The target was a protein containing the dimerisation domain of translation elongation factor EFTs/EF1B, and the sequence used may represent only one domain of it. The site was a largely helical patch bordered by loops, and the binder was a nanobody of 125 residues. All structures and binding effects described here were computed, and none was measured.

Target sequence: MHKVIHTYTHPGGQVGVMVEASCETDFAGRTDVFGTFVHDVALQVAAMAPESVEKLMAQDYVKDGSRTIAGLLAAVKEELKEDCAITRFVRWYTVEETKV

Starting nanobody: EVQLVESGGGLVEAGGSLRLSCVASGLTRIIIVMAWFRQVPGQEREFVSHINWDDGSTYYADSVKGRFTISRDNAKNAMYLQMNELKPDDTAVYYCAAALRDPDDEDEQYGTAFWGQGTQVTVSS

Predicted starting complex, target first:
Amino acid sequence: MHKVIHTYTHPGGQVGVMVEASCETDFAGRTDVFGTFVHDVALQVAAMAPESVEKLMAQDYVKDGSRTIAGLLAAVKEELKEDCAITRFVRWYTVEETKV
Amino acid sequence: EVQLVESGGGLVEAGGSLRLSCVASGLTRIIIVMAWFRQVPGQEREFVSHINWDDGSTYYADSVKGRFTISRDNAKNAMYLQMNELKPDDTAVYYCAAALRDPDDEDEQYGTAFWGQGTQVTVSS
């Protein structure tokens, strides 16, 4: 089992994302197919703020609305011929304090 | 053009040994990791072993631990799989795979995957 954490900070520094992804082997985990997918998921999370991994998988991909995130993952699995997943993520954004 | 060429497959009796070779050619990129996979027709491809090119560290599927040994020759851009104590269940087409990165790429973690054409290993009982 190979796992990686990918981080993304949106330009301007007001949104930050961490995504954890997995695949079966270090070989697959070192491919640009896998790396590009994980980065695209981080961008998707930053842009669309999904509530869960399940909701994320059902979202239309922000860069190509004809595809879902689940569809992107399925294509990655087919190319790498092994199981891959997004296991968890967090999204932070800057907040302003409400003062009286 | 990157090419991965496997050799060393064949027919062997159970308990016997084979040594597979994979030679990478046409390299303008840097090898990150090379691996062996195997596939029986009608089944999903199975990971066998990999070797990281930077430090030489190895990893094996449980089904082959203690029987198979992966190794490399950096000067020849070659990877080898010594397969001992072969069993009928090891019968498959064995594929060489490699992840290669562009030397100018800022992201040294990932590379493009390349696959060989496969070599048949048949173990008779």

Residues are numbered sequentially along each chain, with no antibody numbering scheme. On the target, the site included the helical residues Asp26, Phe27, Gly29, Arg30, Asp32, Phe34, Gly35 and Leu80, the loop residues Thr25, Thr31, Lys81 and Glu82, and Val4 on a strand. The nanobody met it with its framework and all three binding loops, CDR1, CDR2 and CDR3. Each variant was made from the best design so far and compared with it.

The first variant put asparagine in place of Gln109 in the binder's CDR3, and predicted affinity stayed about the same. Both residues made a hydrogen bond to the target's Arg30 through their backbone, which probably explains why shortening the side chain mattered little. A hydrogen bond also appeared between the binder's Asn52 and the target's Asp26, with no evident benefit. The starting design was retained.

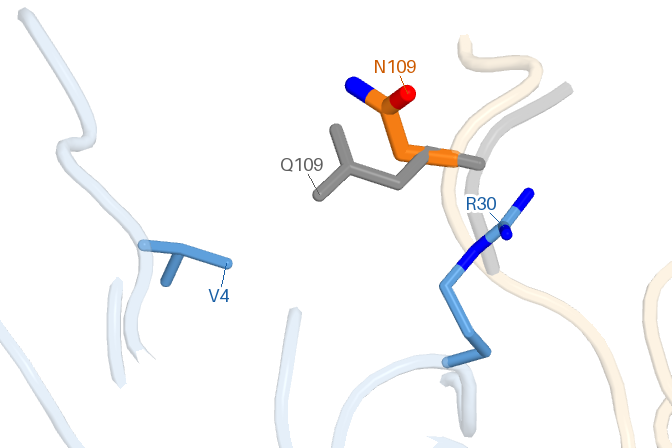
Asparagine in place of Gln109, with the old side chain in gray, the new one in orange and the target's Val4 and Arg30 in blue. Each close-up shows one of several predicted models, with close polar atoms joined by dashes; the text follows the consensus of the predictions, so the two can differ.

Asparagine in place of Tyr110, together with lysine in place of Gly111, made predicted affinity fall sharply. In the starting design, this part of CDR3 had fitted closely against the target. Tyr110 lay across Gly29, Arg30, Thr31, Asp32 and Gly35, while Gly111 formed backbone-to-backbone hydrogen bonds with Arg30 and Asp32. The variant could not be placed reliably on the target and was dropped. Losing a broad ring or crowding a close backbone contact could each do this, and the pair did not separate the two effects.

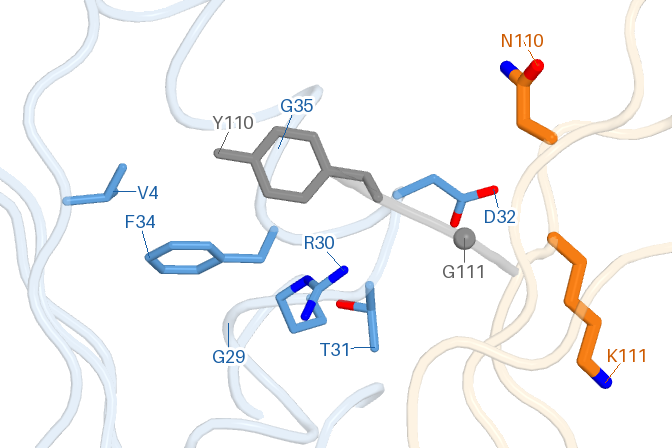
Asparagine in place of Tyr110 and lysine in place of Gly111, laid onto the earlier design's pose beside target residues including Gly29, Arg30, Thr31, Asp32 and Gly35.

Arginine in place of Asn52 in CDR2, combined with phenylalanine in place of Ala98 in CDR3, was expected to reduce affinity. Asn52 had only grazed the target's Asp26 and Arg30, and Ala98 had hardly reached its Phe27. No dependable pose emerged for this variant, and it was set aside. The arginine may have been repelled by Arg30, or the phenylalanine may have lacked room, but neither mutation could be blamed individually.

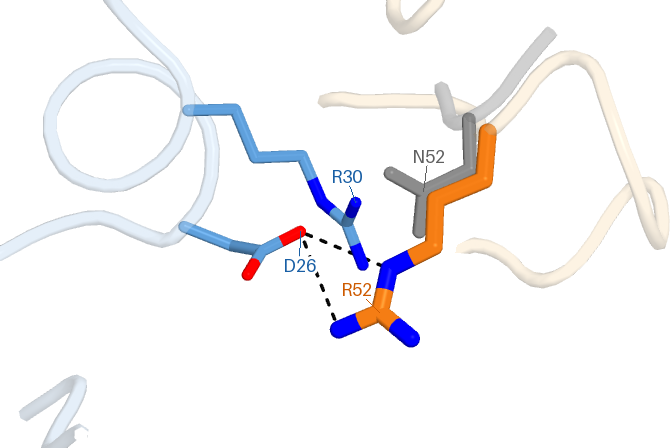
Arginine in place of Asn52, shown with the target's Asp26 and Arg30.

With glutamate in place of Thr112 in CDR3, predicted affinity was essentially unchanged. The threonine had been hydrogen-bonded to the target's Asp32, and the glutamate made a hydrogen bond to the same residue through its backbone. An acid beside another acid might seem unfavorable, but a long, flexible side chain can turn its charge toward water. The mutation was not kept.

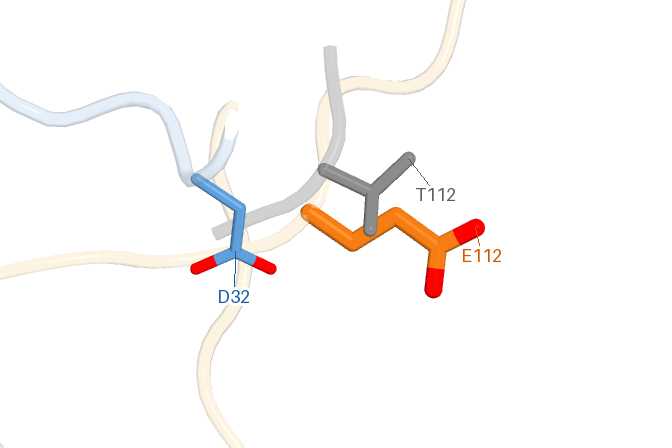
Glutamate in place of Thr112, shown with the target's Asp32.

Leucine in place of Tyr110, this time as a single mutation, brought a large fall in predicted affinity. The tyrosine's spread of contacts from the target's Gly29 to Gly35 gave way to a complex with no well-defined arrangement, so tyrosine stayed. Hydrophobicity alone was evidently insufficient here. Glycines leave the backbone of a helix exposed, and a flat aromatic ring can probably cover such a surface better than a shorter, branched side chain.

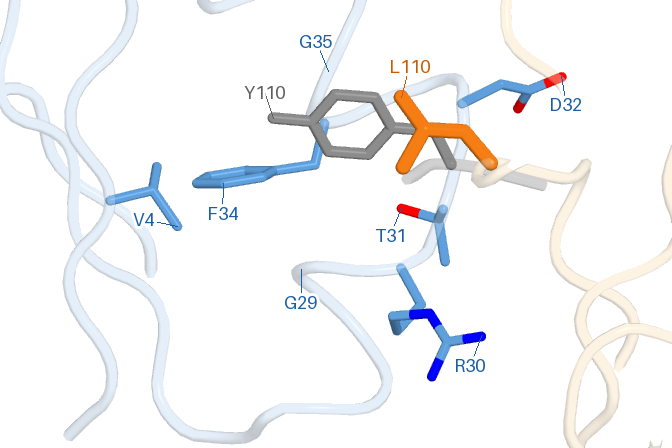
Leucine in place of Tyr110, shown with target residues including Gly29, Arg30, Thr31, Asp32 and Gly35.

The next variant paired tyrosine in place of Asn52 with asparagine in place of Gln109, and predicted affinity rose. Where Asn52 had made only marginal contact, Tyr52 formed a hydrogen bond to the target's Asp26 and rested against its Arg30. Tyrosine suits such a pair of neighbors, since its hydroxyl can donate to a carboxylate while its ring lies along an arginine. Asn109 kept the backbone bond to Arg30 and had been neutral on its own, so the tyrosine was the likely source of the gain. Both mutations were carried forward in the new best design so far.

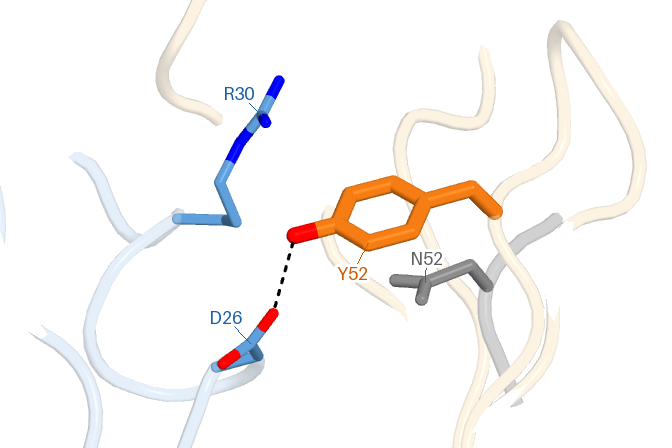
Tyrosine in place of Asn52, shown with the target's Asp26 and Arg30.

Serine in place of Gly111 was expected to reduce affinity greatly. The glycine's main chain had paired with that of the target's Arg30 and Asp32, whereas the serine variant had no trustworthy pose and was discarded. Serine is small, so its effect suggested either that there was almost no room for a side chain or that the loop needed backbone angles readily available only to glycine.

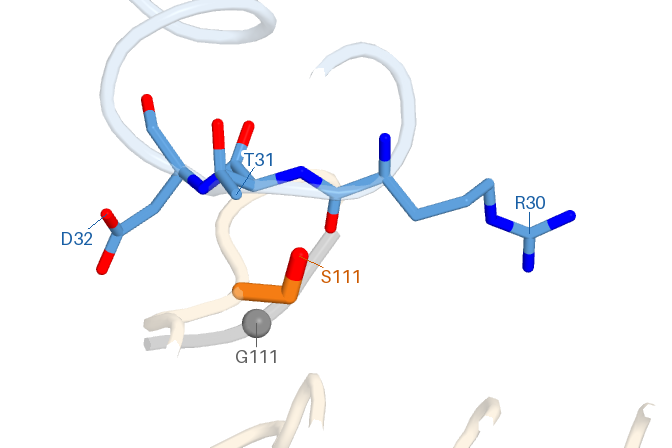
Serine in place of Gly111, laid onto the earlier design's pose beside the target's Arg30, Thr31 and Asp32.

Predicted affinity rose substantially with valine in place of Ala99 in CDR3. In the best design so far, the alanine had only brushed the target's Phe27 and Arg30, and the valine sat against both. Its two additional methyl groups plausibly filled a gap between the phenyl ring and the arginine side chain. The gain came even though the binder's Thr112 lost its hydrogen bond to the target's Asp32, which suggested that this bond was dispensable. Val99 joined the best design so far.

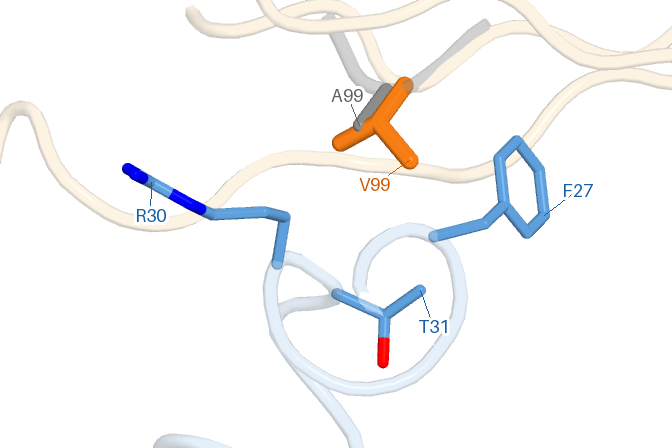
Valine in place of Ala99, shown with the target's Phe27, Arg30 and Thr31.

Glutamate in place of Thr112 was then tried on this new background and made no appreciable difference to predicted affinity. Both side chains were now at the margin of contact with the target's Asp32, although the binder's Gly111 picked up another backbone hydrogen bond to that residue. Two neutral results suggested that position 112 was fairly tolerant. Threonine was retained.

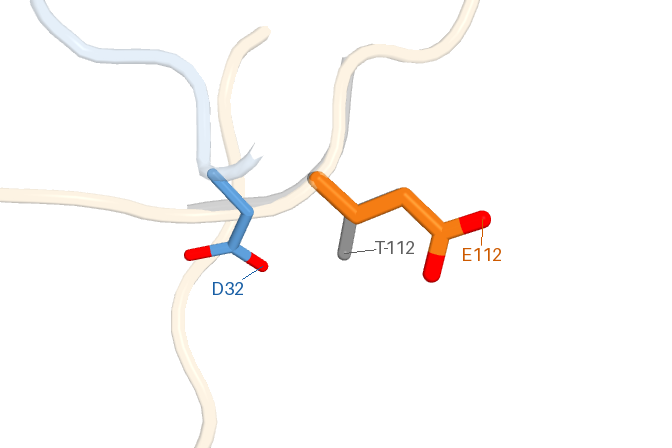
Glutamate in place of Thr112 in the design carrying Val99, shown with the target's Asp32.

When arginine was put in place of Ala35 in CDR1, predicted affinity fell steeply. Ala35 had been one of several nonpolar binder residues around the target's Phe27, along with Val33, Phe37, Ala97, Val99 and Trp115. The arginine variant lacked a credible pose and was not pursued. A long, charged side chain probably could neither fit in this cluster nor stay hydrated there.

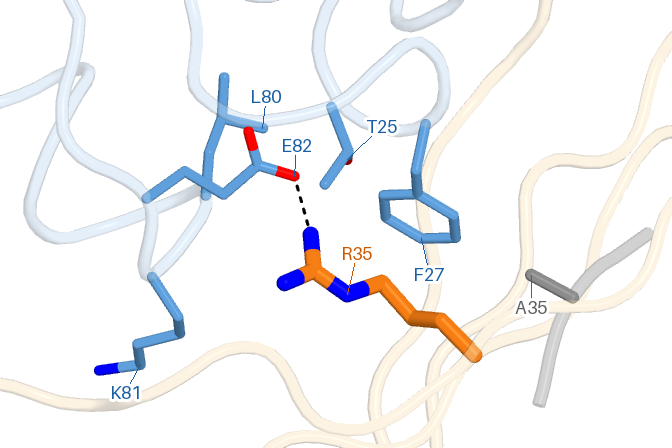
Arginine in place of Ala35, shown with the target's Thr25, Phe27, Leu80, Lys81 and Glu82.

Tyrosine in place of Gly111 produced a large drop in predicted affinity. As with serine, a defined backbone pairing with the target's Arg30 and Asp32 was replaced by an uncertain complex. A position that seemed unable to accommodate serine was unlikely to have room for a ring, and glycine was kept.

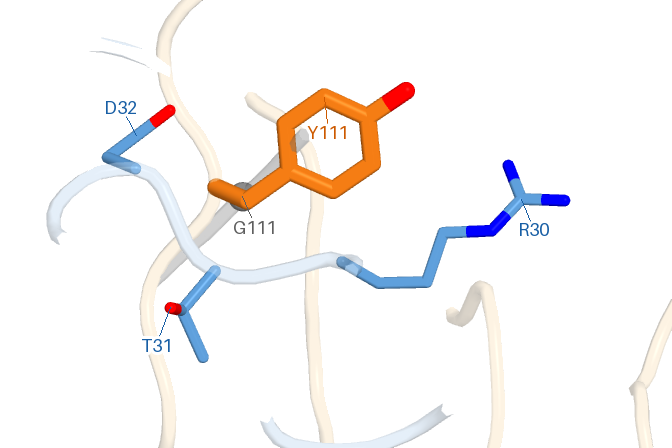
Tyrosine in place of Gly111, laid onto the earlier design's pose beside the target's Arg30, Thr31 and Asp32.

Asparagine in place of Ala98, along with isoleucine in place of Val99, was expected to reduce affinity considerably. Asn98 stayed at the fringe of the target's Phe27, while Ile99 touched Phe27 and Arg30 and also reached Thr31. The binder's Gly111 and Thr112 even gained hydrogen bonds to the target's Asp32. However, the binder's Ile32 and Val33 lost contact with Arg30, its Tyr52 lost the bond to Asp26, and its Asp105 came close to the like-charged Asp32. The pair may have shifted the loops enough to outweigh the new contacts, though the share of each mutation was unknown. Neither was kept.

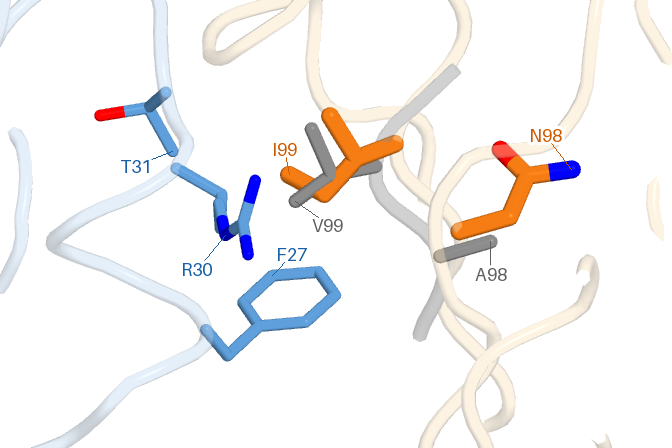
Isoleucine in place of Val99 and asparagine in place of Ala98, shown with the target's Phe27, Arg30 and Thr31.

Glycine in place of Ala97 and serine in place of Asn109, both in CDR3, left predicted affinity about level. Removing the methyl group at position 97 loosened contact with the target's Phe27. Ser109 made a backbone hydrogen bond to the target's Arg30, which Asn109 had only skimmed in this background, and the binder's Glu108 made one too. Small losses and gains may have cancelled, or neither change may have mattered much. The best design so far was unchanged.

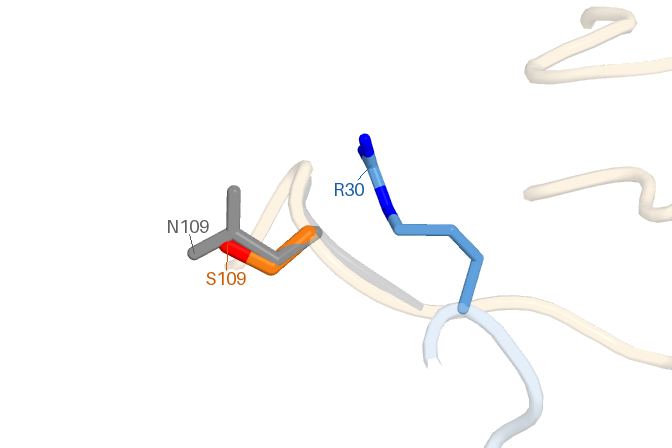
Serine in place of Asn109, shown with the target's Arg30.

Isoleucine in place of Val33 in CDR1 was expected to enhance affinity. The valine had contacted the target's Phe27 and Arg30, and the isoleucine kept both while extending to Asp26. The binder's Gly111 also gained a backbone hydrogen bond to the target's Asp32. One extra carbon probably improved the fit while preserving the branched, nonpolar character of the position. This variant became the best design so far.

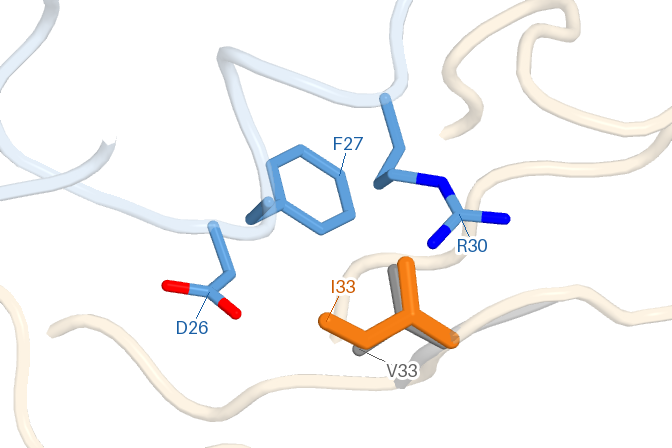
Isoleucine in place of Val33, shown with the target's Asp26, Phe27 and Arg30.

Predicted affinity hardly moved with proline in place of Glu108 in CDR3. The glutamate had made only fleeting contact with the target's Arg30, and the proline had no consistent contact with the target. Despite their opposite charges, Glu108 and Arg30 apparently contributed little as a pair. The mutation was not adopted.

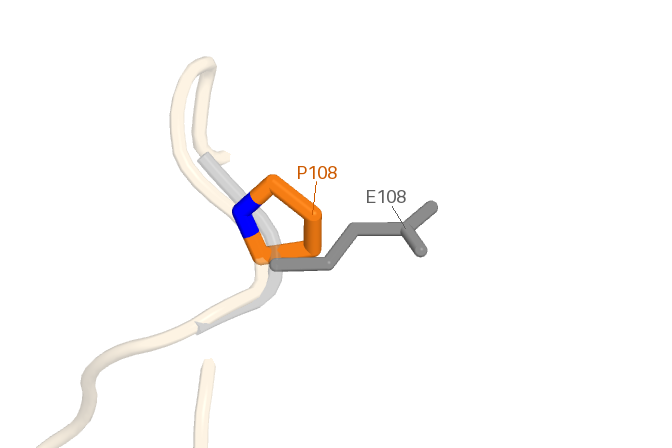
Proline in place of Glu108, with no target residue close enough to be drawn.

Tyrosine in place of Gly111, now in the design carrying Ile33, again made predicted affinity fall sharply. The glycine had held its backbone bonds to the target's Arg30 and Asp32, including the added bond to Asp32, but the tyrosine variant could not be positioned with confidence. Better packing elsewhere did not appear to relax the need for glycine, which remained.

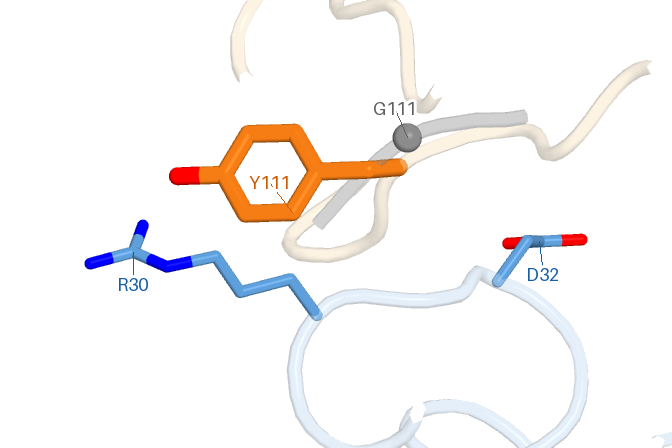
Tyrosine in place of Gly111 in the design carrying Ile33, shown with the target's Arg30 and Asp32.

Lysine in place of Arg29 in the binder's CDR1 had no clear effect on predicted affinity. Neither side chain made lasting contact with the target, and the positive charge was preserved. The binder's framework residue Arg45 lost its contact with the target's Lys81, a change that the contacts at position 29 did not explain. Arginine stayed.

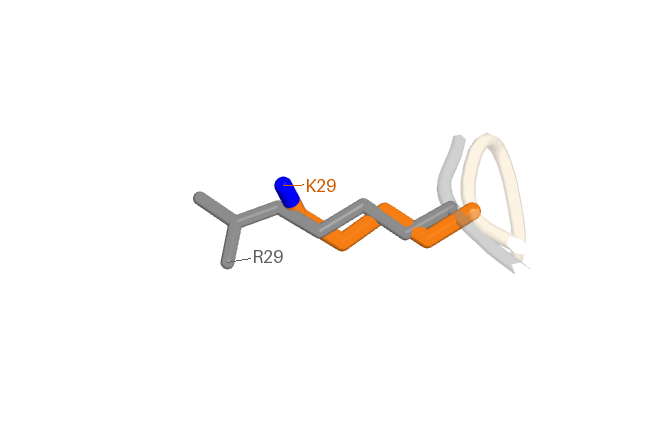
Lysine in place of the binder's Arg29, with no target residue close enough to be drawn.

With glutamine in place of Tyr110, predicted affinity fell. The glutamine still leaned on the target's Arg30 but gave up the tyrosine's contacts with Gly29, Thr31, Asp32 and Gly35. The binder's Val99 also lost contact with Thr31, and new hydrogen bonds from its Tyr52 and Asn109 to Arg30 did not make up the difference. The fall was smaller than with leucine, but both results pointed to the value of the ring's broad coverage. Tyrosine was retained.

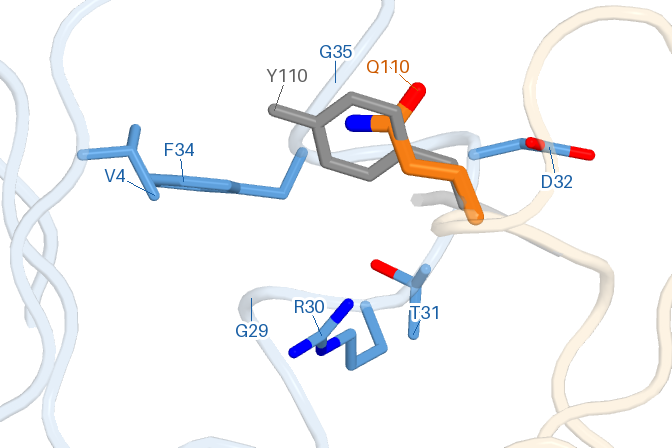
Glutamine in place of Tyr110, shown with target residues including Gly29, Arg30, Thr31, Asp32 and Gly35.

The best design overall carried isoleucine in place of Val33, tyrosine in place of Asn52, valine in place of Ala99 and asparagine in place of Gln109. Its predicted affinity was far higher than that of the starting nanobody, and its interface was modelled with confidence.

Final nanobody: EVQLVESGGGLVEAGGSLRLSCVASGLTRIIIIMAWFRQVPGQEREFVSHIYWDDGSTYYADSVKGRFTISRDNAKNAMYLQMNELKPDDTAVYYCAAVLRDPDDEDENYGTAFWGQGTQVTVSS

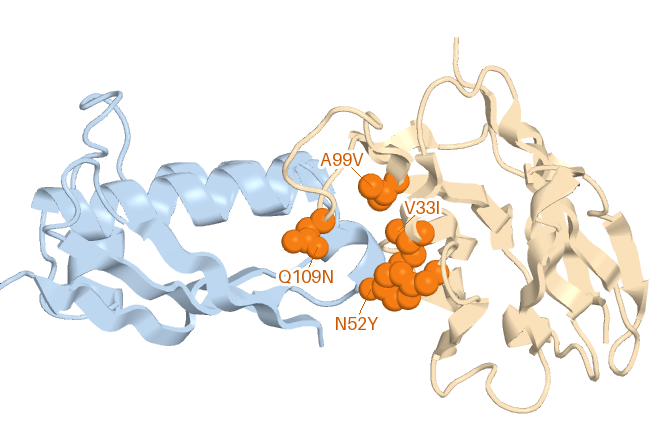
The whole final complex, with the target in pale blue, the binder in pale orange and the side chains that differ from the start as orange spheres.

The predictions favored a binder that surrounded the target's Phe27 with nonpolar side chains, here Ile33, Ala35, Phe37, Ala97, Val99, Ala113 and Trp115. Modest enlargements served well at the binder's positions 33 and 99, where isoleucine and valine reached both Phe27 and Arg30. At position 52, tyrosine was favored, probably because it could bond to the target's Asp26 while lying against Arg30. In CDR3, the predictions favored tyrosine at 110 to cover the target surface around Gly29 and Gly35, followed by glycine at 111 to pair with the backbone of Arg30 and Asp32. Binder positions 29, 108, 109 and 112 tolerated the changes tried, and an added hydrogen bond was a poor guide to predicted affinity by itself.

The predictions argued against giving position 111 a side chain, removing the ring at 110, or placing a large charged residue at 35 beside the target's Phe27. They also advised caution with larger residues at 98 and with going beyond valine at 99, although those changes were only tried alongside other mutations.